The target is a squalene/phytoene synthase family protein from Fructilactobacillus sanfranciscensis.

Target sequence: MNREKMMASQLETMETSEAVIKKHSSTFYYAFSKLPRYQALSIFVVYDFLRQLDDAADNNNVEQFQLIKGIWESVKNGKPNTSLGKNLQLIFQVFQIPEKLIDEMILGQEEDLKKGGY

Starting nanobody, numbered sequentially along the chain: QVQLQESGGGLVQAGSSLRLACAATGSKSFEMLMGWYRQAPGKQRGMVAIILNGFPGSYADSVKGRFTISRDNAKNTVYLQMNSLKPEDTATYYCHATLLRLKRHRIAFDAYWGQGTQVTVSS

Modelled complex:
Amino acid sequence: MNREKMMASQLETMETSEAVIKKHSSTFYYAFSKLPRYQALSIFVVYDFLRQLDDAADNNNVEQFQLIKGIWESVKNGKPNTSLGKNLQLIFQVFQIPEKLIDEMILGQEEDLKKGGY
Amino acid sequence: QVQLQESGGGLVQAGSSLRLACAATGSKSFEMLMGWYRQAPGKQRGMVAIILNGFPGSYADSVKGRFTISRDNAKNTVYLQMNSLKPEDTATYYCHATLLRLKRHRIAFDAYWGQGTQVTVSS
Repeated sequence: MNREKMMASQLETMETSEAVIKKHSSTFYYAFSKLPRYQALSIFVVYDFLRQLDDAADNNNVEQFQLIKGIWESVKNGKPNTSLGKNLQLIFQVFQIPEKLIDEMILGQEEDLKKGGY
Repeated sequence: QVQLQESGGGLVQAGSSLRLACAATGSKSFEMLMGWYRQAPGKQRGMVAIILNGFPGSYADSVKGRFTISRDNAKNTVYLQMNSLKPEDTATYYCHATLLRLKRHRIAFDAYWGQGTQVTVSS
């Protein structure tokens, strides 16, 4: 079984991520829909992860922000135990997305939450 | 800002080969999807080949088996090897990238186009 087939099998459990990007970014949905299905689903998972982190920060929802950050930390530590975390682990390995890019975003959003805490 | 610079276009005879290159430059971005589109006079711009980082390329039916897209992550450059060129391949070829960009503590999906490079295939 090649990487693409194994990845597609893992991603079949991510039924809601596609609906999220279609609702929020129809322009990019069509661009990504030109890819083979399993590749497009992988992008939708990344989009959904980033959107959830942004929404938590925008709404000053510290509890939700820490939950999502915890999922990301579990991915980096190689021990994800949620569906999203397992999908992210596989996707980041395959796409070679720099983890530091996500870390920098989270650090900045944590700073923003501290300012909003007054 | 991200810039896309294309090179490698030219005038060749049918049956010849060309290799296009597109280098992406900029800060704090990750080019997830890169590719080539082409536009002949009087026609709409159409996808030729695209490549999602970490995966094999995807191709328009008209170029399958003749064109190969590849990527060099160290140089942040995508290549299009065009073999067995036909007069109907004549077009302006545009590089396109969809990327993740860090902006004010947010990661956004952005897209950029190159300026285009002319490929002309004579019979």

Every structure and outcome here was computed, and none was measured in a binding experiment.

The first mutant swapped the nanobody's Phe30 to Tyr, Ile107 to Pro and Phe109 to Ala. Phe30 had rested on the target's Gln96–Pro98 loop, Ile107 on Leu50, Leu101, Ile102 and Met105, and Phe109 on Phe28, Phe32, Ile43 and Tyr47. Computed binding went down. The nanobody docked differently, with Tyr30 on the target's Leu101 and Met105, Pro107 on Arg51 and Ala109 only grazing Phe28. Lost hydrophobic packing probably unsettled the pose.

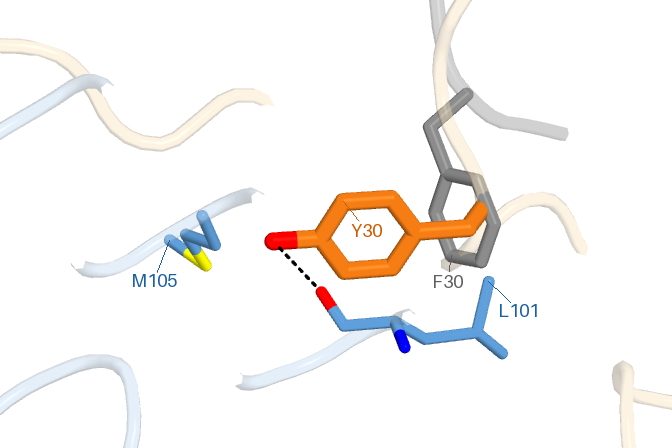
Phe30 to Tyr near the target's Leu101 and Met105, the old binder laid onto the new pose, with the old side chain gray, the new orange and target residues blue. These views use one predicted model apiece and draw its polar contacts as dashes; the discussion ignores those that don't recur across predictions.

Next came Thr98 to Ile, Ile107 to Val and Asp110 to Glu, all in CDR3. Thr98 had touched the target's Phe32, Ile107 had filled the patch around Leu50, and Asp110 had brushed Phe28. The trio was predicted to strengthen binding and became the parent sequence. Ile98 reached both Phe28 and Phe32, plausibly a better match for aromatic rings than a polar threonine. Val107 kept its target partners except Ile102, and Glu110 remained peripheral.

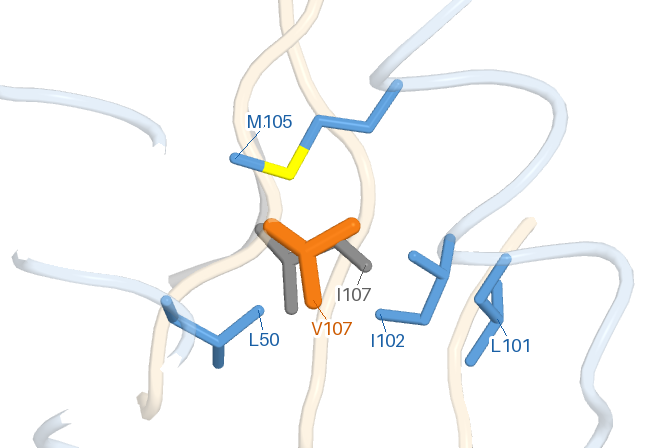
Ile107 to Val among the target's Leu50, Leu101, Ile102 and Met105.

Ile98, lying on the target's Phe28 and Phe32, was then swapped back to Thr on its own. Computed binding fell, so isoleucine stayed. Threonine touched the same rings, but its smaller, more polar side chain presumably covered them less well. This isolated Ile98 as a contributor to the earlier gain.

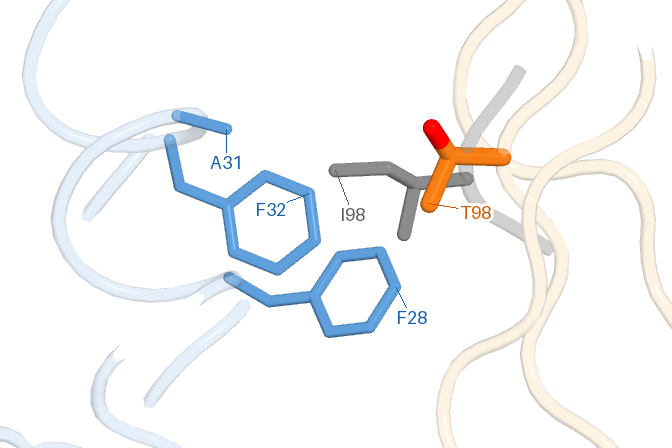
Ile98 to Thr beside the target's Phe28, Ala31 and Phe32.

Another mutant combined Ile98 to Asp, Arg101 to Tyr and His105 to Arg. Ile98 covered the target's phenylalanines, Arg101 had no stable partner, and His105 hydrogen-bonded to the target's Gly108, Gln109 and Asp112. Computed binding dropped sharply. No reliable pose emerged, leaving no new contacts to read. A charge against aromatic rings and disrupted histidine bonds were both plausible causes.

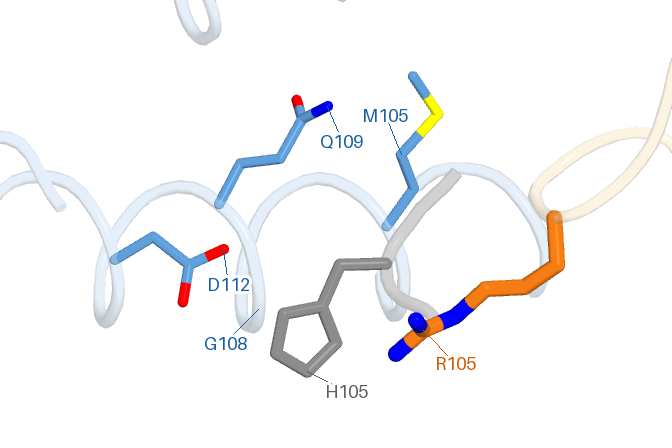
His105 to Arg, laid onto the parent's pose near the target's Gly108, Gln109 and Asp112.

His105 to Arg was also tried with Leu100 to Met and Glu110 to Gly. Besides the bonded histidine, these replaced a contact with the target's Ile97 and a faint one with Phe28. The combination was predicted to weaken binding greatly. Met100 found the target's Leu50 and Leu101, and Gly110 stayed marginal, but Arg105 merely skimmed Gln109 and Asp112. Despite a charge that might suit aspartate, arginine apparently could not reproduce histidine's hydrogen-bonding geometry.

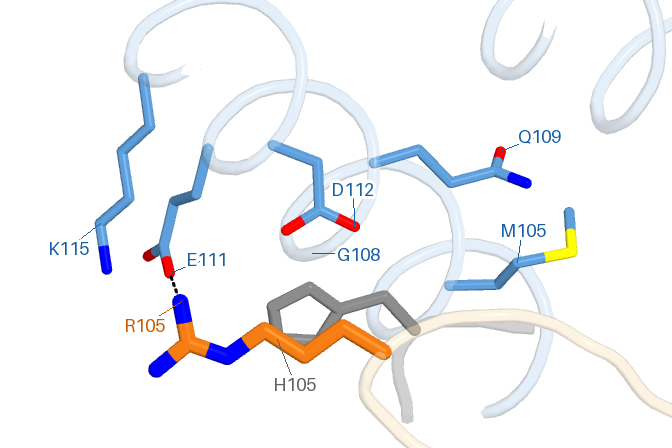
His105 to Arg near the target's Gly108, Gln109 and Asp112.

The swaps Ile50 to Leu, Phe55 to Leu and Leu102 to His followed. Ile50 had lain against the target's Lys34 and Leu35, Phe55 against Gln39, Val94 and Phe95, and Leu102 against Glu104 and Met105. Computed binding held about level, and the parent sequence was kept. Leu50 lost the target's Lys34 and His102 lost Met105, while Leu55 retained all the phenylalanine's partners, suggesting that a ring was dispensable there.

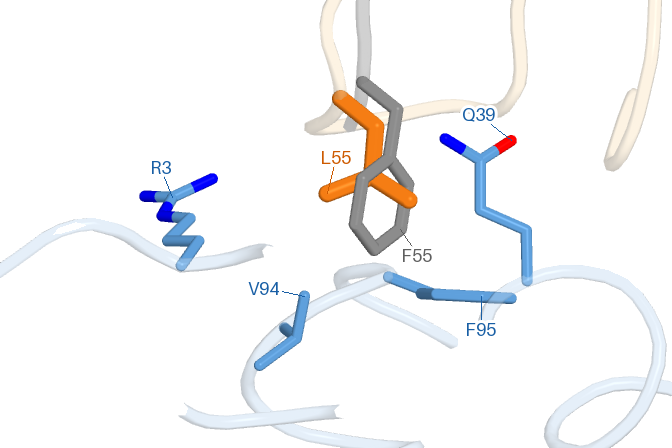
Phe55 to Leu beside the target's Gln39, Val94 and Phe95.

The next mutant carried Leu33 to Tyr, His105 to Gln and Arg106 to Glu. Leu33 had touched the target's Phe32 and Leu35, His105 had bonded around Gly108 and Asp112, and Arg106 had formed salt bridges with Asp54 and Asp58. Computed binding went down steeply. Tyr33 lost the target's Phe32, Gln105 touched Gly108 without hydrogen bonds, and Glu106 sat close to Asp54. Trading attraction for repulsion likely hurt, though the other losses may have too.

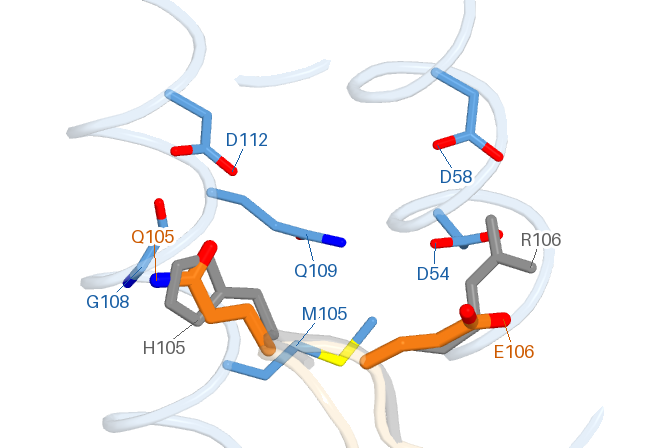
His105 to Gln and Arg106 to Glu, with the target's Asp54, Asp58, Gly108 and Asp112.

Phe30 to Ile and Phe55 to Trp were then combined with Ile98 to Thr. The old residues had lain on the target's Gln96–Pro98 loop, the Gln39 and Phe95 patch, and Phe28 and Phe32, respectively. These swaps were predicted to weaken binding. The pose shifted: Ile30 left the loop, while Trp55 spread onto the target's Arg3, Met7 and Tyr38. Thr98 kept its partners but had already been unfavorable alone, so the other swaps could not be judged separately.

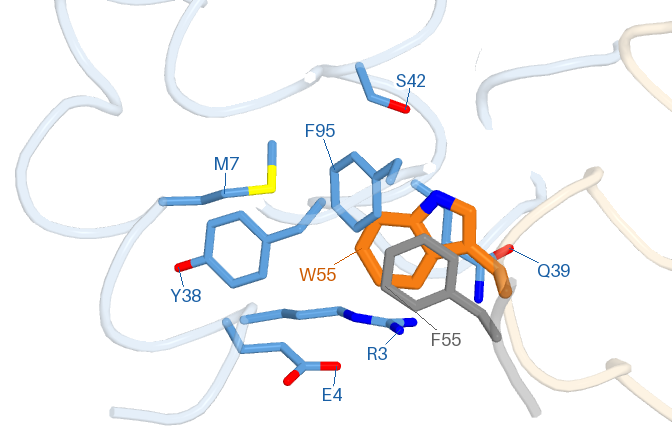
Phe55 to Trp among the target's Arg3, Met7, Tyr38, Gln39 and Phe95.

In CDR1, Lys28 to Ile replaced a residue salt-bridged to the target's Glu104. Computed binding hardly moved, and the swap was not kept. Ile28 made no lasting contact, although the neighboring Ser29 picked up the target's Leu101. The bridge was probably worth little, as is common for solvent-exposed ion pairs.

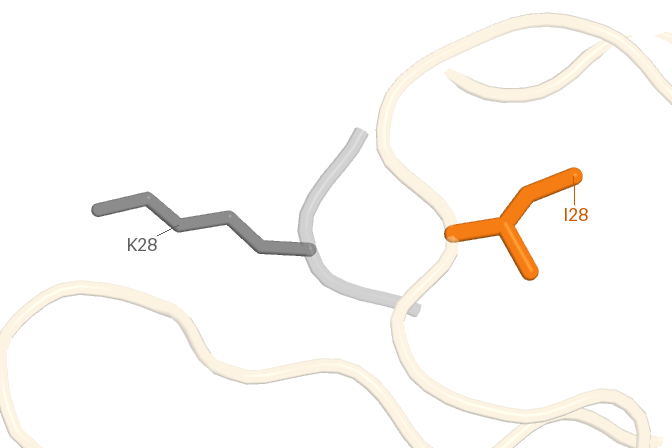
Lys28 to Ile, the old binder laid onto the new pose, with no target residue close enough to draw.

Leu52 to Phe, Asn53 to Tyr and Leu102 to Asn came together. Leu52 had nestled among the target's Leu35, Gln39, Ile43 and Phe95, Asn53 had hydrogen-bonded to Gln96 and the Phe95 backbone, and Leu102 had touched Glu104 and Met105. The result was a large fall in computed binding. Phe52 lost the target's Phe95, Tyr53 lay on Ile97 and Pro98 without those bonds, and Asn102 made only glancing contact. Adjacent new rings may have been too bulky for CDR2's close fit.

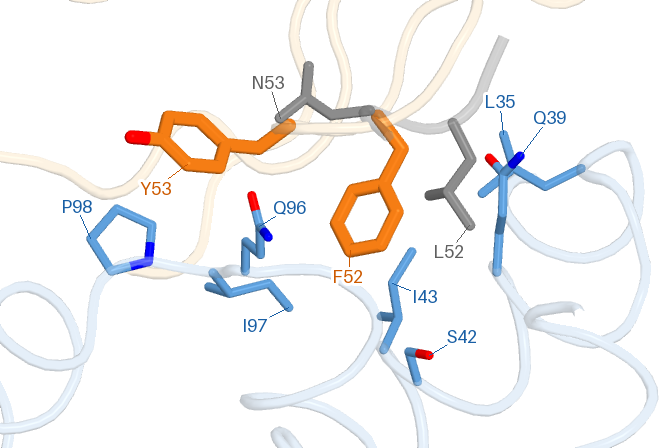
Leu52 to Phe and Asn53 to Tyr, near the target's Leu35, Gln39, Ile43 and Gln96–Pro98.

A single swap, Phe109 to Leu, changed the residue seated among the target's Phe28, Phe32, Ile43 and Tyr47. It was predicted to weaken binding. Leucine kept the aromatic neighbors but no longer reached Ile43, suggesting that this pocket needed the size and flat face of a ring.

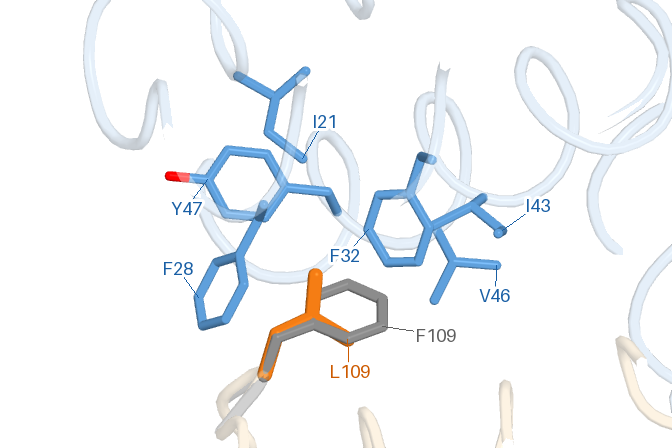
Phe109 to Leu among the target's Phe28, Phe32, Ile43 and Tyr47.

Phe109 to Ile altered the same pocket residue. Computed binding went down again, this time by a wide margin. Ile109 touched the target's Phe28, Tyr47 and Leu50 but missed both Phe32 and Ile43, and the nanobody's Ile98 lost Phe28. Branching next to the backbone probably made isoleucine a poorer fit than leucine, despite their equal size.

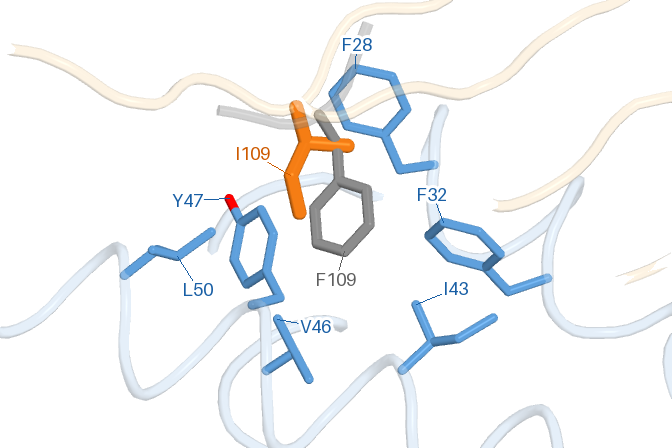
Phe109 to Ile with the target's Phe28, Phe32, Ile43, Tyr47 and Leu50.

The following mutant had Met32 to Leu, Ser58 to Thr and Ala111 to Glu. Met32 had rested on the target's Phe95 and Ile97, Ser58 had brushed Lys34 and Pro36, and Ala111 had touched Phe28. With computed binding essentially unchanged, the parent sequence stood. Leu32 lay on the target's Phe32, Ile43 and Phe95, Thr58 stayed at the fringe, and Glu111 still met Phe28. One hydrophobic fit seemed to have replaced a comparable one.

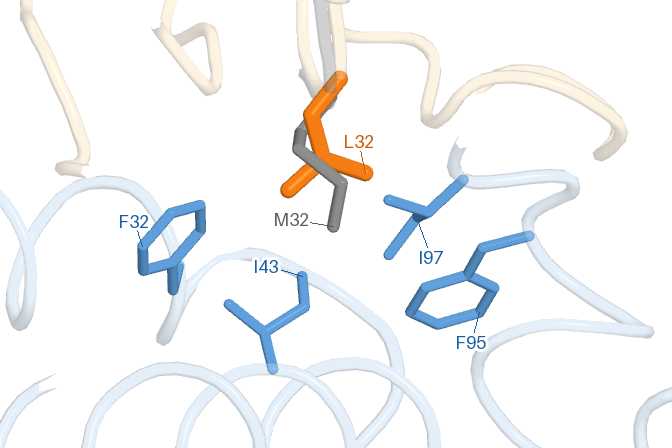
Met32 to Leu among the target's Phe32, Ile43, Phe95 and Ile97.

Phe55, against the target's Gln39, Val94 and Phe95, was next swapped alone to Gln. Computed binding went up, making this the new parent sequence. Gln55 still lay along Gln39 and Phe95, and it added packing and a hydrogen bond with the target's Tyr38. This partly polar patch probably suited a side chain able to both pack and bond.

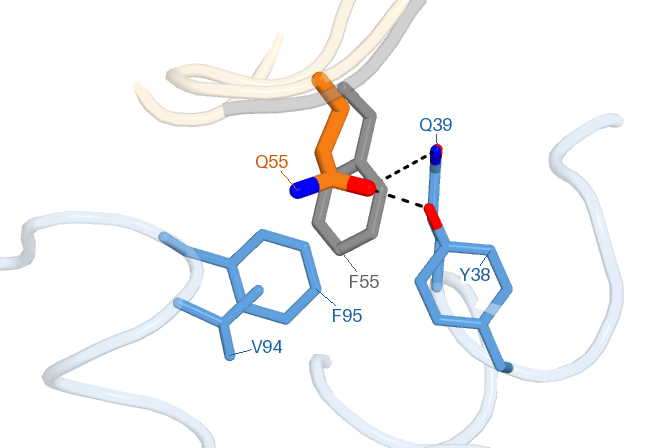
Phe55 to Gln beside the target's Tyr38, Gln39, Val94 and Phe95.

Then came Leu52 to Lys, Leu100 to Glu and Val107 to Leu. Leu52 had touched the target's Gln39, Ile43 and Phe95, Leu100 had skirted Val46, Leu50, Ile97 and Leu101, and Val107 had sat on Leu50, Leu101 and Met105. The mutant was predicted to weaken binding severely, and no dependable pose was found. Introducing charges into largely hydrophobic surroundings was the likeliest problem, since burying them means stripping away their water.

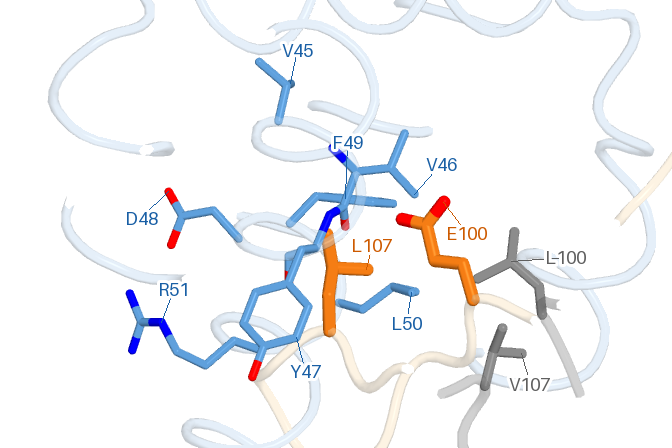
Val107 to Leu and Leu100 to Glu, laid onto the parent's pose near the target's Val46, Tyr47 and Leu50.

Met32 to Leu and Ser58 to Thr returned, now with Leu52 to Ala. In this parent, Met32 touched the target's Ile97, Ser58 grazed Pro36, and Leu52 met Gln39, Ile43 and Phe95. Computed binding rose, and the mutant became the parent sequence. Leu32 covered the target's Ile43, Phe95 and Ile97, Ala52 touched Leu35 and Phe95, and Thr58 settled on Pro36. Gln55 traded its bond to the target's Tyr38 for one to the Val94 backbone, and the Lys28 salt bridge disappeared. Since Leu32 and Thr58 had appeared in a neutral mutant, alanine may have made room for a closer fit, though it was never tested alone.

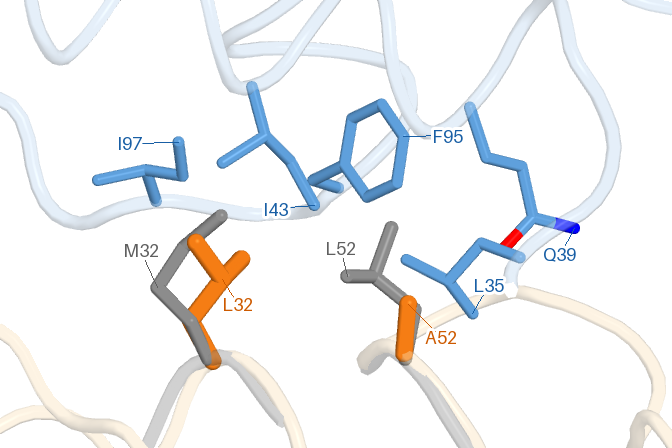
Leu52 to Ala and Met32 to Leu among the target's Leu35, Ile43, Phe95 and Ile97.

Phe30 to Tyr, Ile50 to Phe and Ile98 to Gln were applied next. Phe30 had covered the target's Gln96–Pro98 loop, Ile50 its Lys34 and Leu35, and Ile98 its Phe28 and Phe32. Computed binding sank markedly. Tyr30 gained hydrogen bonds to the target's Phe95 and Gln96 backbone, but Asn53 lost its own to Phe95. Phe50 exchanged the target's Lys34 for Pro36 and Gln39, and Gln98 lost Phe28. The new bonds apparently could not offset the disturbed packing.

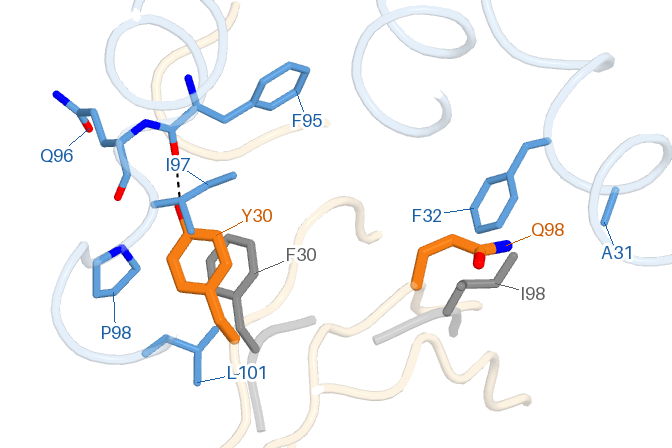
Phe30 to Tyr and Ile98 to Gln, with the target's Phe32 and Phe95–Pro98.

A further mutant swapped Leu32 to Tyr, Leu33 to Arg and Ile98 to Met. Leu32 had contacted the target's Ile43, Phe95 and Ile97, Leu33 its Phe32 and Leu35, and Ile98 its Phe28 and Phe32. Together they were predicted to weaken binding and were not kept. Tyr32 held only the target's Ile43, Arg33 only Leu35, and Met98 traded Phe28 for Leu35. Larger or longer side chains likely fitted this hydrophobic center less snugly.

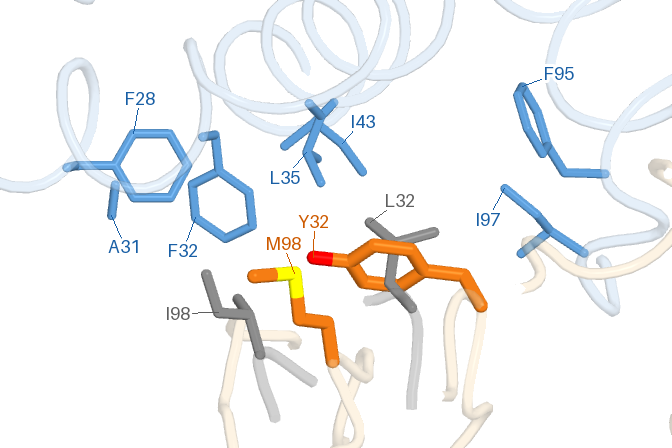
Leu32 to Tyr and Ile98 to Met among the target's Phe28, Phe32, Leu35 and Ile43.

The best design overall was therefore the mutant that introduced Ala52. It carried Met32 to Leu, Leu52 to Ala, Phe55 to Gln, Ser58 to Thr, Thr98 to Ile, Ile107 to Val and Asp110 to Glu. Its computed binding was far above the start's, with a confidently predicted interface.

Final sequence: QVQLQESGGGLVQAGSSLRLACAATGSKSFELLMGWYRQAPGKQRGMVAIIANGQPGTYADSVKGRFTISRDNAKNTVYLQMNSLKPEDTATYYCHAILLRLKRHRVAFEAYWGQGTQVTVSS

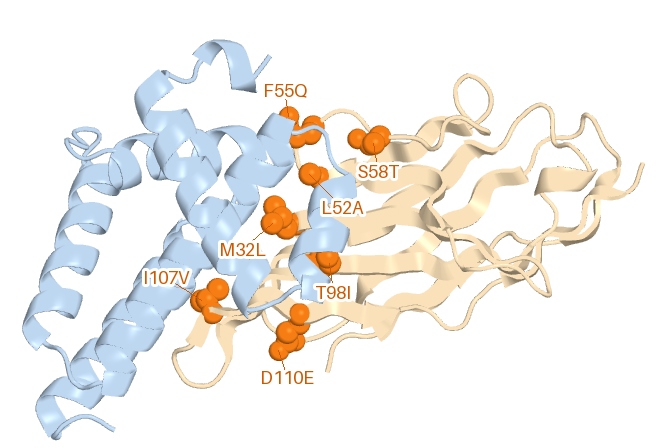
The final complex, with the target pale blue, the binder pale orange and side chains that differ from the start as orange spheres.

Against this target, the predictions favor well-shaped hydrophobic side chains backed by specific polar contacts. Single swaps gave the firmest evidence: Phe109 in the target's Phe28, Phe32, Ile43 and Tyr47 pocket, Ile98 on its Phe28 and Phe32, and Gln55 by its Gln39 and Phe95. The nanobody's Lys28 salt bridge appeared optional.

Combined swaps suggest keeping the nanobody's Phe30 on the Gln96–Pro98 loop, aliphatic residues at 32, 33, 50 and 107, and a small residue at 52 alongside Leu32. They also favor Asn53 and His105 for hydrogen bonds, and Arg106 facing the target's Asp54 and Asp58. The predictions argue against losing the ring at 109, placing polar or charged groups at 98, adding bulk at 52 and 53, burying charges in the hydrophobic patches, or setting an acid opposite the target's aspartates.